Changing a nanobody against a glutaredoxin family protein

The nanobody covered a largely helical surface and an adjoining loop on its target, a glutaredoxin family protein from Planctomycetota. All structures and binding outcomes here were computed, and none was measured.

Target sequence: MKIRIYSRQGCHLCEHAIDLVQSFRDDSEVVDVDSDPELIAQYGHRVPVIEIDGQSVLEGRIDESNVRRVLAEH

Starting nanobody: QVQLQESGGGLVQAGGSLKLSCTASGLVSSIIYMGWFRQIARKKREFVASIWTEDGSTNYLDSVKGRFIISRDDAKNTLYLQMNSLKPEDTAVYYCAAVISYYAGGPLKMKAYWGQGTQVTVSS

This is the structural model for those sequences.
């Protein structure tokens, strides 16, 4: 199971989502969309976005119960 | 559409400075992000620096932090990269990029645009 978190600098919702997901899976990858204009075009208005195995499963305001659910489903 | 034109590249000795410019035209009022990227020979294009138009927040590649300064002149629609303390490793083609946001009869959409690049060569 590969977990990816798309994030932007200065995004407080992103900081919360990263801390939360990484409390369950410290092997999750954080992707800074600022480093790629194509990622900004795809994710920049949606961040934070959680992908599991290439599928978007959560975005925006993310809470613990939803993280537990999507991790259990994969 | 947005068109981007880079300028200011050239040959400089190590320790020297250059200032790159990127002038934007077209739908410039829709630009939300601009950035500098570089292609070092035989390597993938890499991020150098970025600036968001809304709040002016900036980010830098770690190896250029403290040496390079990104800035914008909103009145001229021009992005700058002040490159100081240049090293031979900074030799690359430097590209300007911009992202616009727009509505097309539905949800907000975004699109990325690139310039054609300007060569920076740093001799030892």
């Amino acid at each position: 199971m590969k977990i990816r978190i798309y994030s932007r600098q200065g995004c407080h919702l992103c900081e919360h989502a990263i801390d939360l997901v990484q409390s369950f899976r410290d092997d999750s990858e954080v992707v800074d969309v600022d480093s790629d204009p194509e990622l900004i075009a795809q994710y920049g208005h949606r961040v934070p976005v959680i992908e599991i195995d290439g599928q978007s499963v959560l975005e925006g305001r993310i809470d613990e119960s939803n993280v537990r659910r999507v991790l259990a489903e994969h | 559409q947005v068109q981007l034109q880079e300028s200011g590249g050239g040959l400089v000795q190590a320790g020297g400075s250059l200032k790159l410019s990127c002038t934007a035209s077209g739908l410039v009022s829709s630009i939300i992000y601009m950035g500098w990227f570089r292609q070092i020979a035989r390597k993938k294009r890499e991020f150098v620096a970025s600036i968001w138009t809304e709040d002016g927040s900036t980010n830098y590649l770690d190896s250029v932090k403290g040496r390079f300064i990104i800035s914008r002149d909103d009145a001229k629609n021009t992005l700058y990269l002040q490159m100081n303390s240049l090293k031979p490793e900074d030799t690359a083609v430097y590209y300007c990029a911009a992202v616009i946001s727009y509505y097309a009869g539905g949800p907000l959409k975004m699109k990325a645009y690139w310039g054609q690049g300007t060569q920076v060569t740093v001799s030892s």

Residues are numbered sequentially along each chain, without an antibody numbering scheme. Initially, the binder's Tyr33 and Trp52, in the binding loops CDR1 and CDR2, lay against the target's Asp34 and Ile40. Its framework residues Phe37 and Trp114 joined Ala97, Val99 and Ala112 of CDR3 around the target's Pro37. Each trial changed the parent sequence, meaning the best binder so far, and was compared with it.

Trial 1 changed isoleucine 32 to valine and tyrosine 33 to tryptophan in CDR1, with leucine 108 to arginine and methionine 110 to phenylalanine in CDR3. The variant's predicted binding far outperformed the starting design's. The binder shifted, and Trp33 rested on the target's Pro37 and Ile40, giving up tyrosine's hydrogen bond to the Asp34 backbone. Phe110 lay against the target's Ala41 and Gln42, whereas methionine had reached Ala41, Gly44 and His45. Position 108 left the target's His45, and position 32 remained without steady contact. Broad aromatic rings may have suited the small nonpolar side chains of this helix, though no change was isolated. All four entered the parent sequence.

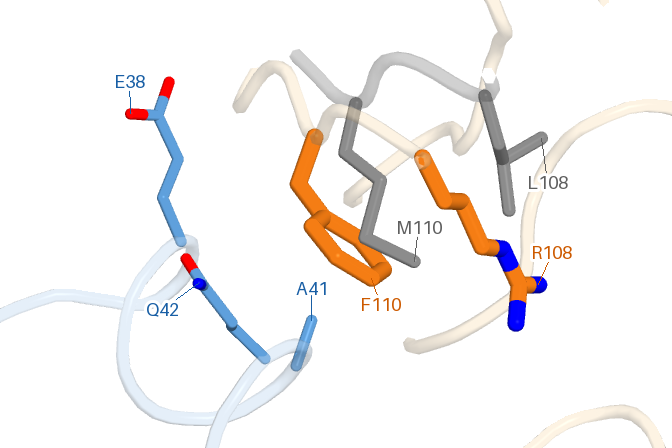
Methionine 110 to phenylalanine and leucine 108 to arginine near target Glu38, Ala41 and Gln42, with old side chains gray, new ones orange and target residues blue. In every panel, a dashed line is a polar contact in that particular model; only those that persist from model to model count as bonds in the text.

Trial 2 changed serine 57 to glutamine in CDR2 and tyrosine 103 to arginine in CDR3. Carrying these, the binder was predicted to attach less firmly. Position 57 only grazed the target's His45 with either side chain, and position 103 had no lasting contact. The contacts did not explain the loss, and neither change was kept.

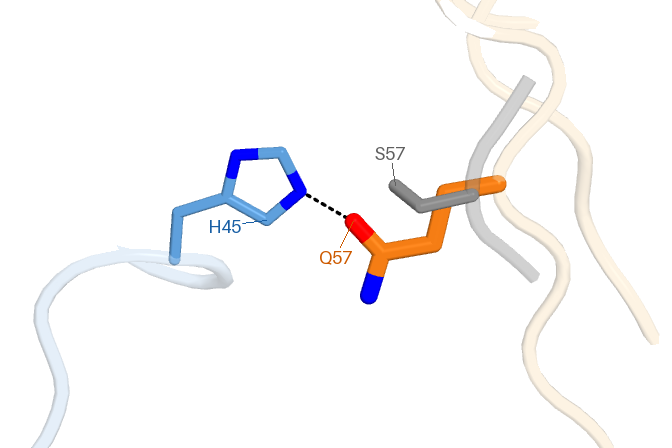
Serine 57 to glutamine beside target His45.

Trial 3 combined serine 57 to glutamine with serine 101 to glutamate and lysine 111 to histidine in CDR3. The modelled interaction was greatly weakened. In a shifted pose, Gln57 left the target's His45 and hydrogen-bonded to the Gln9 backbone. Position 111 brushed the target's Ala41 instead of Glu38, while position 101 stayed unengaged. The binder's Phe47 lost the target's Ile40, and Trp52 lost Ala41 and a hydrogen bond to His45. Fresh contacts evidently did not ensure a better design, and the parent sequence stood.

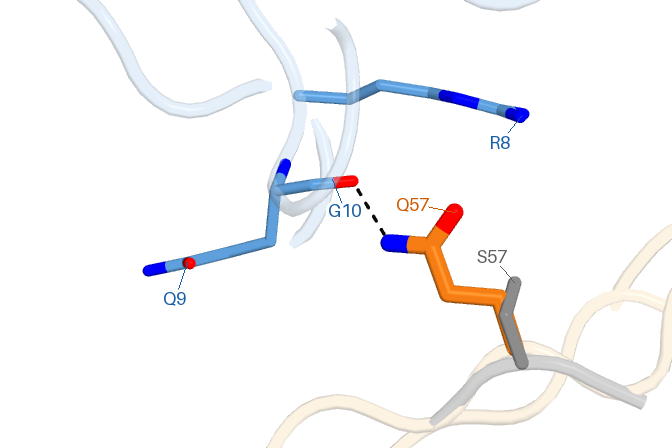
Serine 57 to glutamine near target Arg8, Gln9 and Gly10, with the old binder overlaid on the new pose.

Trial 4 changed serine 57 to glycine and phenylalanine 110 to proline. Predicted binding fell far below the parent's. No reliable pose emerged, so new contacts could not be read. Proline would remove the ring covering the target's Ala41 and Gln42 and constrain the CDR3 backbone, plausibly a greater cost than losing serine's faint contact with His45. Both were discarded.

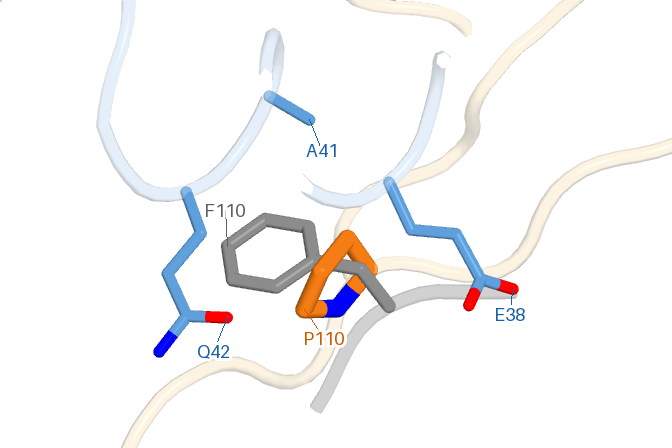
Phenylalanine 110 to proline near target Glu38, Ala41 and Gln42.

Trial 5 changed aspartate 55 to glutamate and asparagine 59 to glutamine in CDR2, plus phenylalanine 110 to leucine. This binder was expected to attach much less firmly. Yet Gln59 turned a marginal contact with the target's Arg8 into a hydrogen bond, position 55 still skimmed His45, and Leu110 retained Ala41 and Gln42. Leucine may have covered them less fully than a flat ring, but the contacts showed no clear cause. The variant was dropped.

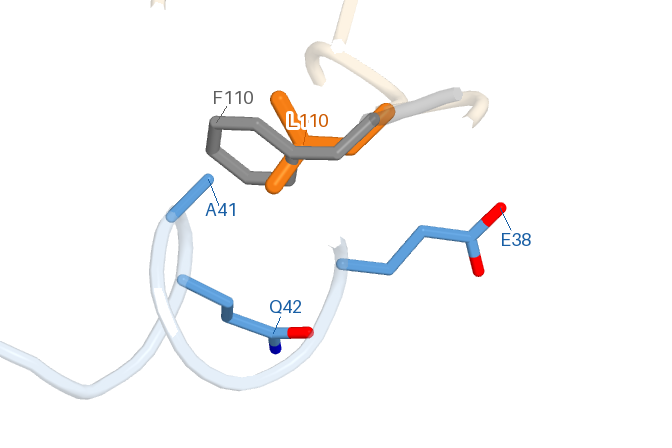
Phenylalanine 110 to leucine near target Glu38, Ala41 and Gln42.

Trial 6 changed tryptophan 33 to tyrosine, valine 99 to alanine, phenylalanine 110 to leucine and lysine 111 to arginine. The computed interaction was severely weakened, and the binder's placement became uncertain. Three changes shrank side chains that had covered the target's Pro37, Ile40, Ala41 and Gln42, probably leaving too little nonpolar surface against the helix. None was retained.

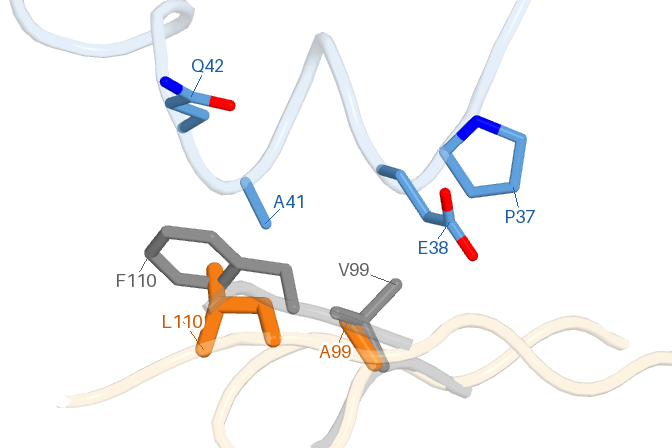
Phenylalanine 110 to leucine and valine 99 to alanine, overlaid on the parent's pose near target Pro37, Glu38, Ala41 and Gln42.

Trial 7 changed aspartate 55 to serine, asparagine 59 to leucine and alanine 112 to glycine. The variant underperformed the parent in predicted binding. Leu59 settled against the target's Arg8, while Ser55 lost its light touch on His45. Gly112 kept the backbone hydrogen bond to the target's Glu38, which needs no side chain, but lost alanine's packing against Pro37 and Glu38. That missing methyl group may have mattered. The parent sequence stayed.

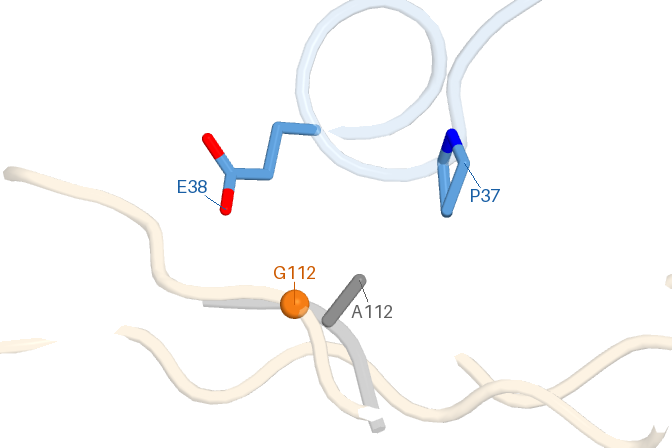
Alanine 112 to glycine beside target Pro37 and Glu38.

Trial 8 paired serine 57 to glutamine with valine 99 to isoleucine. The binder was predicted to hold far less firmly, and had no dependable pose. Valine had sat against the target's Pro37 and Ala41, where even one extra carbon might have been too much, although the glutamine could also have contributed. Both were set aside.

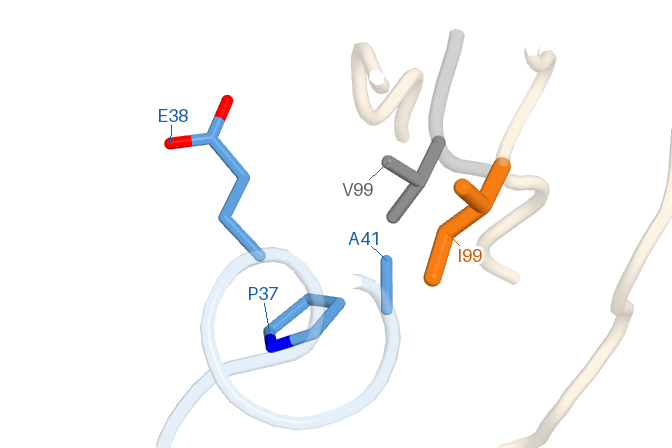
Valine 99 to isoleucine near target Pro37, Glu38 and Ala41.

Trial 9 changed asparagine 59 to glutamate, valine 99 to glutamate and phenylalanine 110 to tyrosine. The modelled interaction was much weaker, with no trustworthy arrangement of the complex. Glu99 would put a charge against the target's nonpolar Pro37 and Ala41, near acidic Glu38, and Tyr110 would add a hydroxyl needing a partner. Any attraction between Glu59 and the target's Arg8 apparently failed to compensate. Nothing was carried forward.

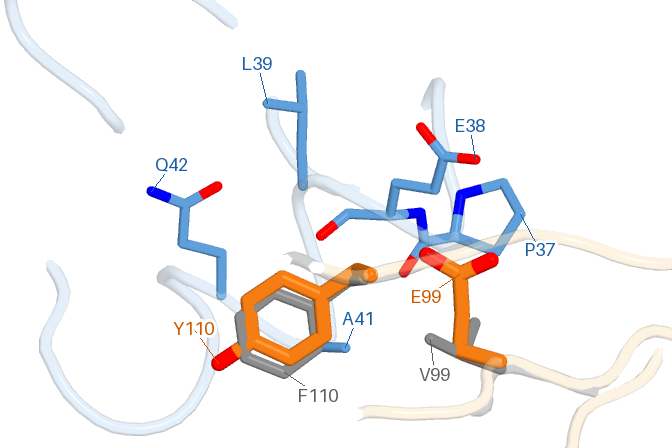
Valine 99 to glutamate and phenylalanine 110 to tyrosine, overlaid on the parent's pose near target Pro37, Glu38, Ala41 and Gln42.

Trial 10 changed aspartate 55 to phenylalanine, valine 99 to alanine and alanine 112 to methionine. Computed binding lagged far behind the parent's, and the pose was unresolved. Two changes reshaped the binder around the target's Pro37, where Ala99 may have left a gap and Met112 may have caused crowding. The parent sequence was unchanged.

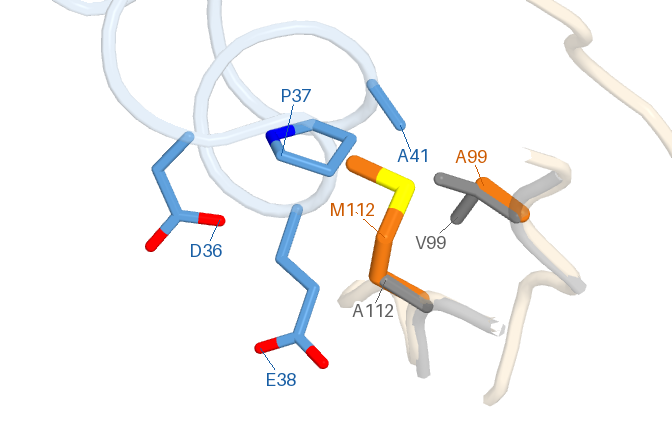
Alanine 112 to methionine and valine 99 to alanine, overlaid on the parent's pose near target Pro37, Glu38 and Ala41.

Trial 11 changed tryptophan 33 to isoleucine, valine 99 to tryptophan and alanine 112 to serine. Attachment was predicted to be much less firm, with no convincing pose. All three original side chains had touched the target's Pro37. Moving the large ring from position 33 to 99 kept the pair nonpolar but probably spoiled its shape, while serine added polarity. These changes were abandoned.

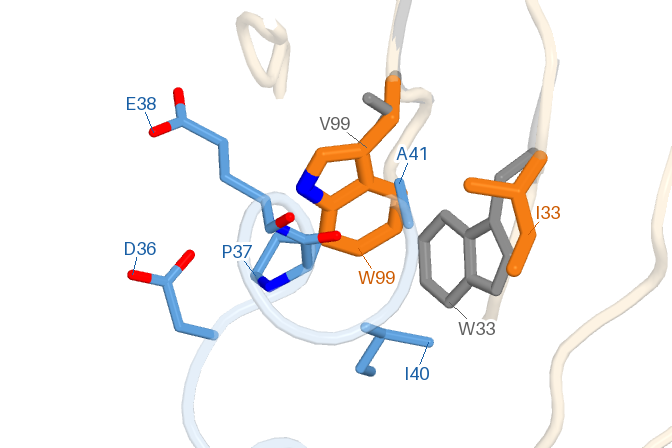
Valine 99 to tryptophan and tryptophan 33 to isoleucine, overlaid on the parent's pose near target Pro37, Ile40 and Ala41.

Trial 12 changed valine 28 to threonine in CDR1, serine 57 to glutamine in CDR2 and alanine 104 to valine in CDR3. The predicted interaction was strengthened. Positions 28 and 104 had no steady contact before or after, and Gln57 moved from the target's His45 to the fringe of Arg8, Gln9 and Gly10. As the pose shifted, the binder's Trp33 and Ser50 gained hydrogen bonds to the target's Asp34, and Phe37 regained Ser35. Better pairing of that carboxylate may have outweighed Phe47 losing the target's Ile40 and Trp52 losing Ala41 and its His45 bond. Gln57 had also appeared in three poorer variants, so it could not take the credit alone. All three changes joined the parent sequence.

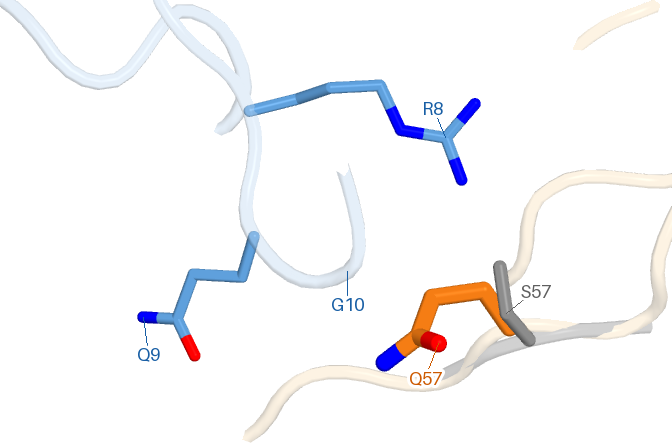
Serine 57 to glutamine beside target Arg8, Gln9 and Gly10, with the old binder superposed on the new pose.

Trial 13 changed tryptophan 52, asparagine 59 and lysine 111 each to arginine, and phenylalanine 110 to aspartate. The variant's modelled binding fell far short of the new parent's. Arg52 and Arg59 formed salt bridges with the target's Asp34 and Asp32, respectively. However, Arg52 brought positive charge close to the target's Arg8 and gave up tryptophan's packing across Arg8, Val33, Asp34, Ile40 and Gly44. The binder's Trp33, Ser50 and position 59 also lost their hydrogen bonds to Asp34. Asp110 still touched the target's Ala41 and hydrogen-bonded to His45, while position 111 remained peripheral. Charge pairing seemed a poor exchange for close fit, and the variant was dropped.

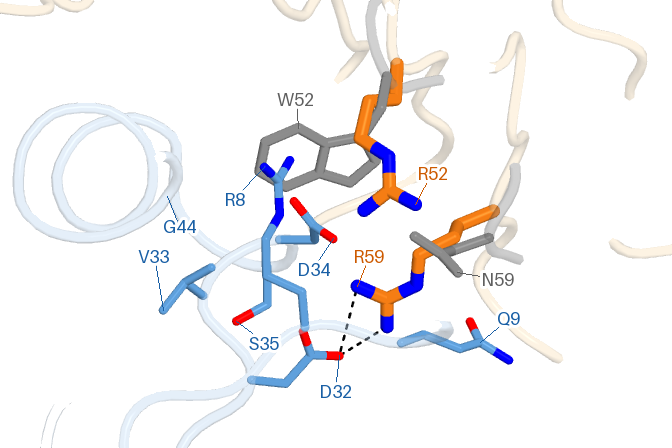
Tryptophan 52 and asparagine 59 to arginine near target Arg8, Asp32 and Asp34.

Trial 14 changed serine 50 to methionine in CDR2, phenylalanine 110 to leucine and lysine 111 to arginine. The binder was expected to attach far less firmly, and could not be placed reliably. Methionine could not reproduce serine's hydrogen bond to the target's Asp34, and leucine removed the ring from Ala41 and His45. Either might have contributed, and the parent sequence remained.

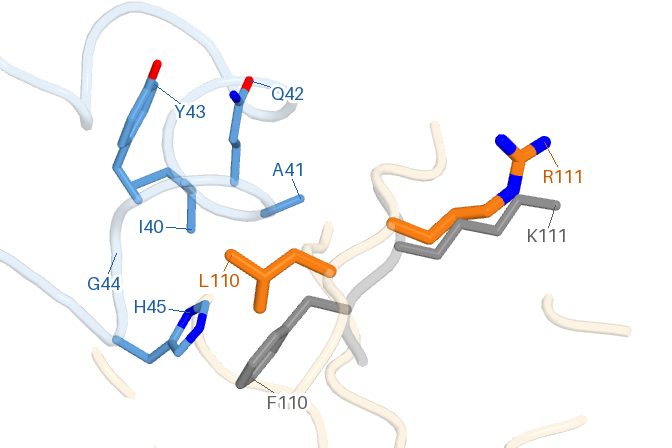
Phenylalanine 110 to leucine and lysine 111 to arginine, overlaid on the parent's pose near target Ala41, Gly44 and His45.

Trial 15 changed aspartate 55 to isoleucine, alanine 97 to proline and alanine 112 to valine. The computed interaction was greatly weakened. Pro97 and Val112 still met the target's Pro37, with valine also reaching Glu38, but Ile55 lost aspartate's salt bridge to Arg8. The binder's Ser50 lost its bond to the target's Asp34, and Trp52 came off Val33 and Asp34. New hydrogen bonds from Gln57 to the target's Arg8 and Gln9 backbone apparently did not offset these losses. None of the changes was kept.

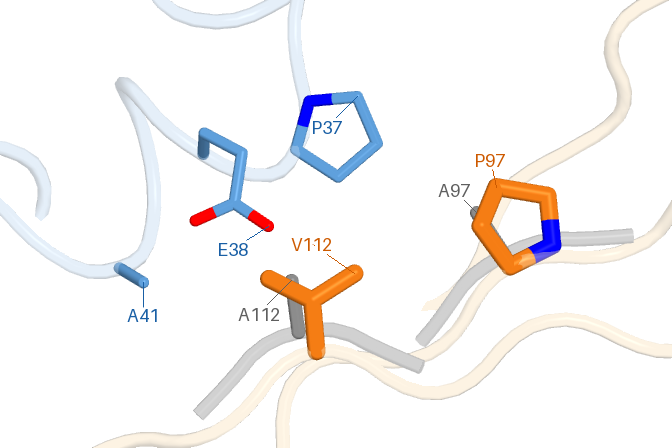
Alanine 112 to valine and alanine 97 to proline near target Pro37, Glu38 and Ala41.

Trial 16 changed asparagine 59 to leucine, alanine 97 to leucine, phenylalanine 110 to isoleucine and alanine 112 to asparagine. Predicted binding was far poorer than the parent's, and no credible pose was found. Leu59 could not hydrogen-bond to the target's Asp34, Ile110 offered no ring to Ala41 and His45, and enlarging both alanines probably crowded Pro37. All four were discarded.

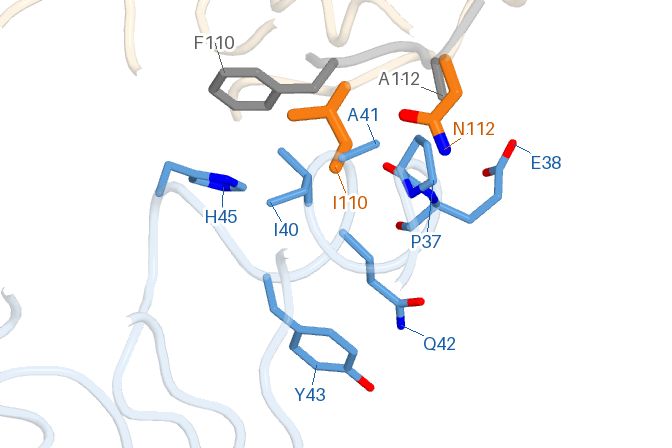
Phenylalanine 110 to isoleucine and alanine 112 to asparagine, overlaid on the parent's pose near target Pro37, Ala41 and His45.

Trial 17 changed threonine 58 to isoleucine in CDR2 and proline 107 to glycine in CDR3. Carrying these, the binder was predicted to attach more firmly. Neither position touched the target steadily before or after, so contacts did not explain the gain. Glycine's flexibility might have let CDR3 settle more easily, but this was untested. Both changes were kept.

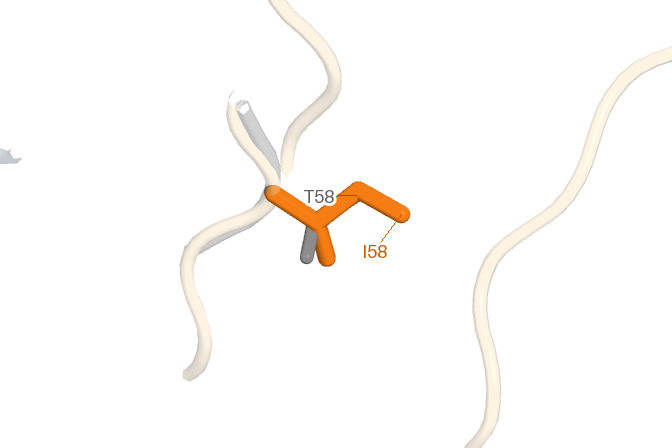
Threonine 58 to isoleucine, with no target residue close enough to be drawn.

That variant, combining trials 1, 12 and 17, was the best overall, with a confidently modelled interface and far better predicted binding than the start.

Final nanobody: QVQLQESGGGLVQAGGSLKLSCTASGLTSSIVWMGWFRQIARKKREFVASIWTEDGQINYLDSVKGRFIISRDDAKNTLYLQMNSLKPEDTAVYYCAAVISYYVGGGRKFKAYWGQGTQVTVSS

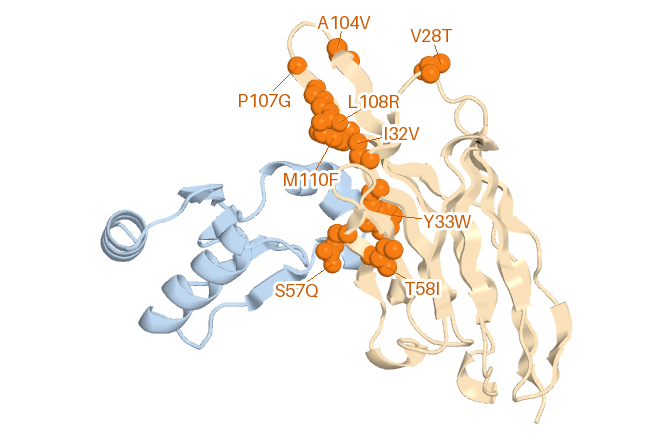
The final complex, with the target pale blue, the binder pale orange and side chains differing from the start as orange spheres.

For this target, the predictions favored a close nonpolar fit around its Pro37, Ile40 and Ala41. The binder supplied large rings at Trp33, Phe37 and Trp114, compact Val99, and small Ala97 and Ala112, while aromatic Phe110 covered the target's Ala41 and His45. They also favored surrounding the target's Asp34 with hydrogen bonds from Trp33, Ser50, Trp52 and Asn59, with Phe47 alongside and Trp52 spanning the nearby surface. At the target's loop, acidic Asp55 paired with Arg8, and Gln57 lay against Gln9 and Gly10.

The predictions argued against resizing or charging the side chains around the target's Pro37, replacing the binder's Phe110, removing hydrogen-bond donors from around the target's Asp34, or placing positive charge beside its Arg8. Because changes always came in groups, these preferences remained inferences rather than separately established effects.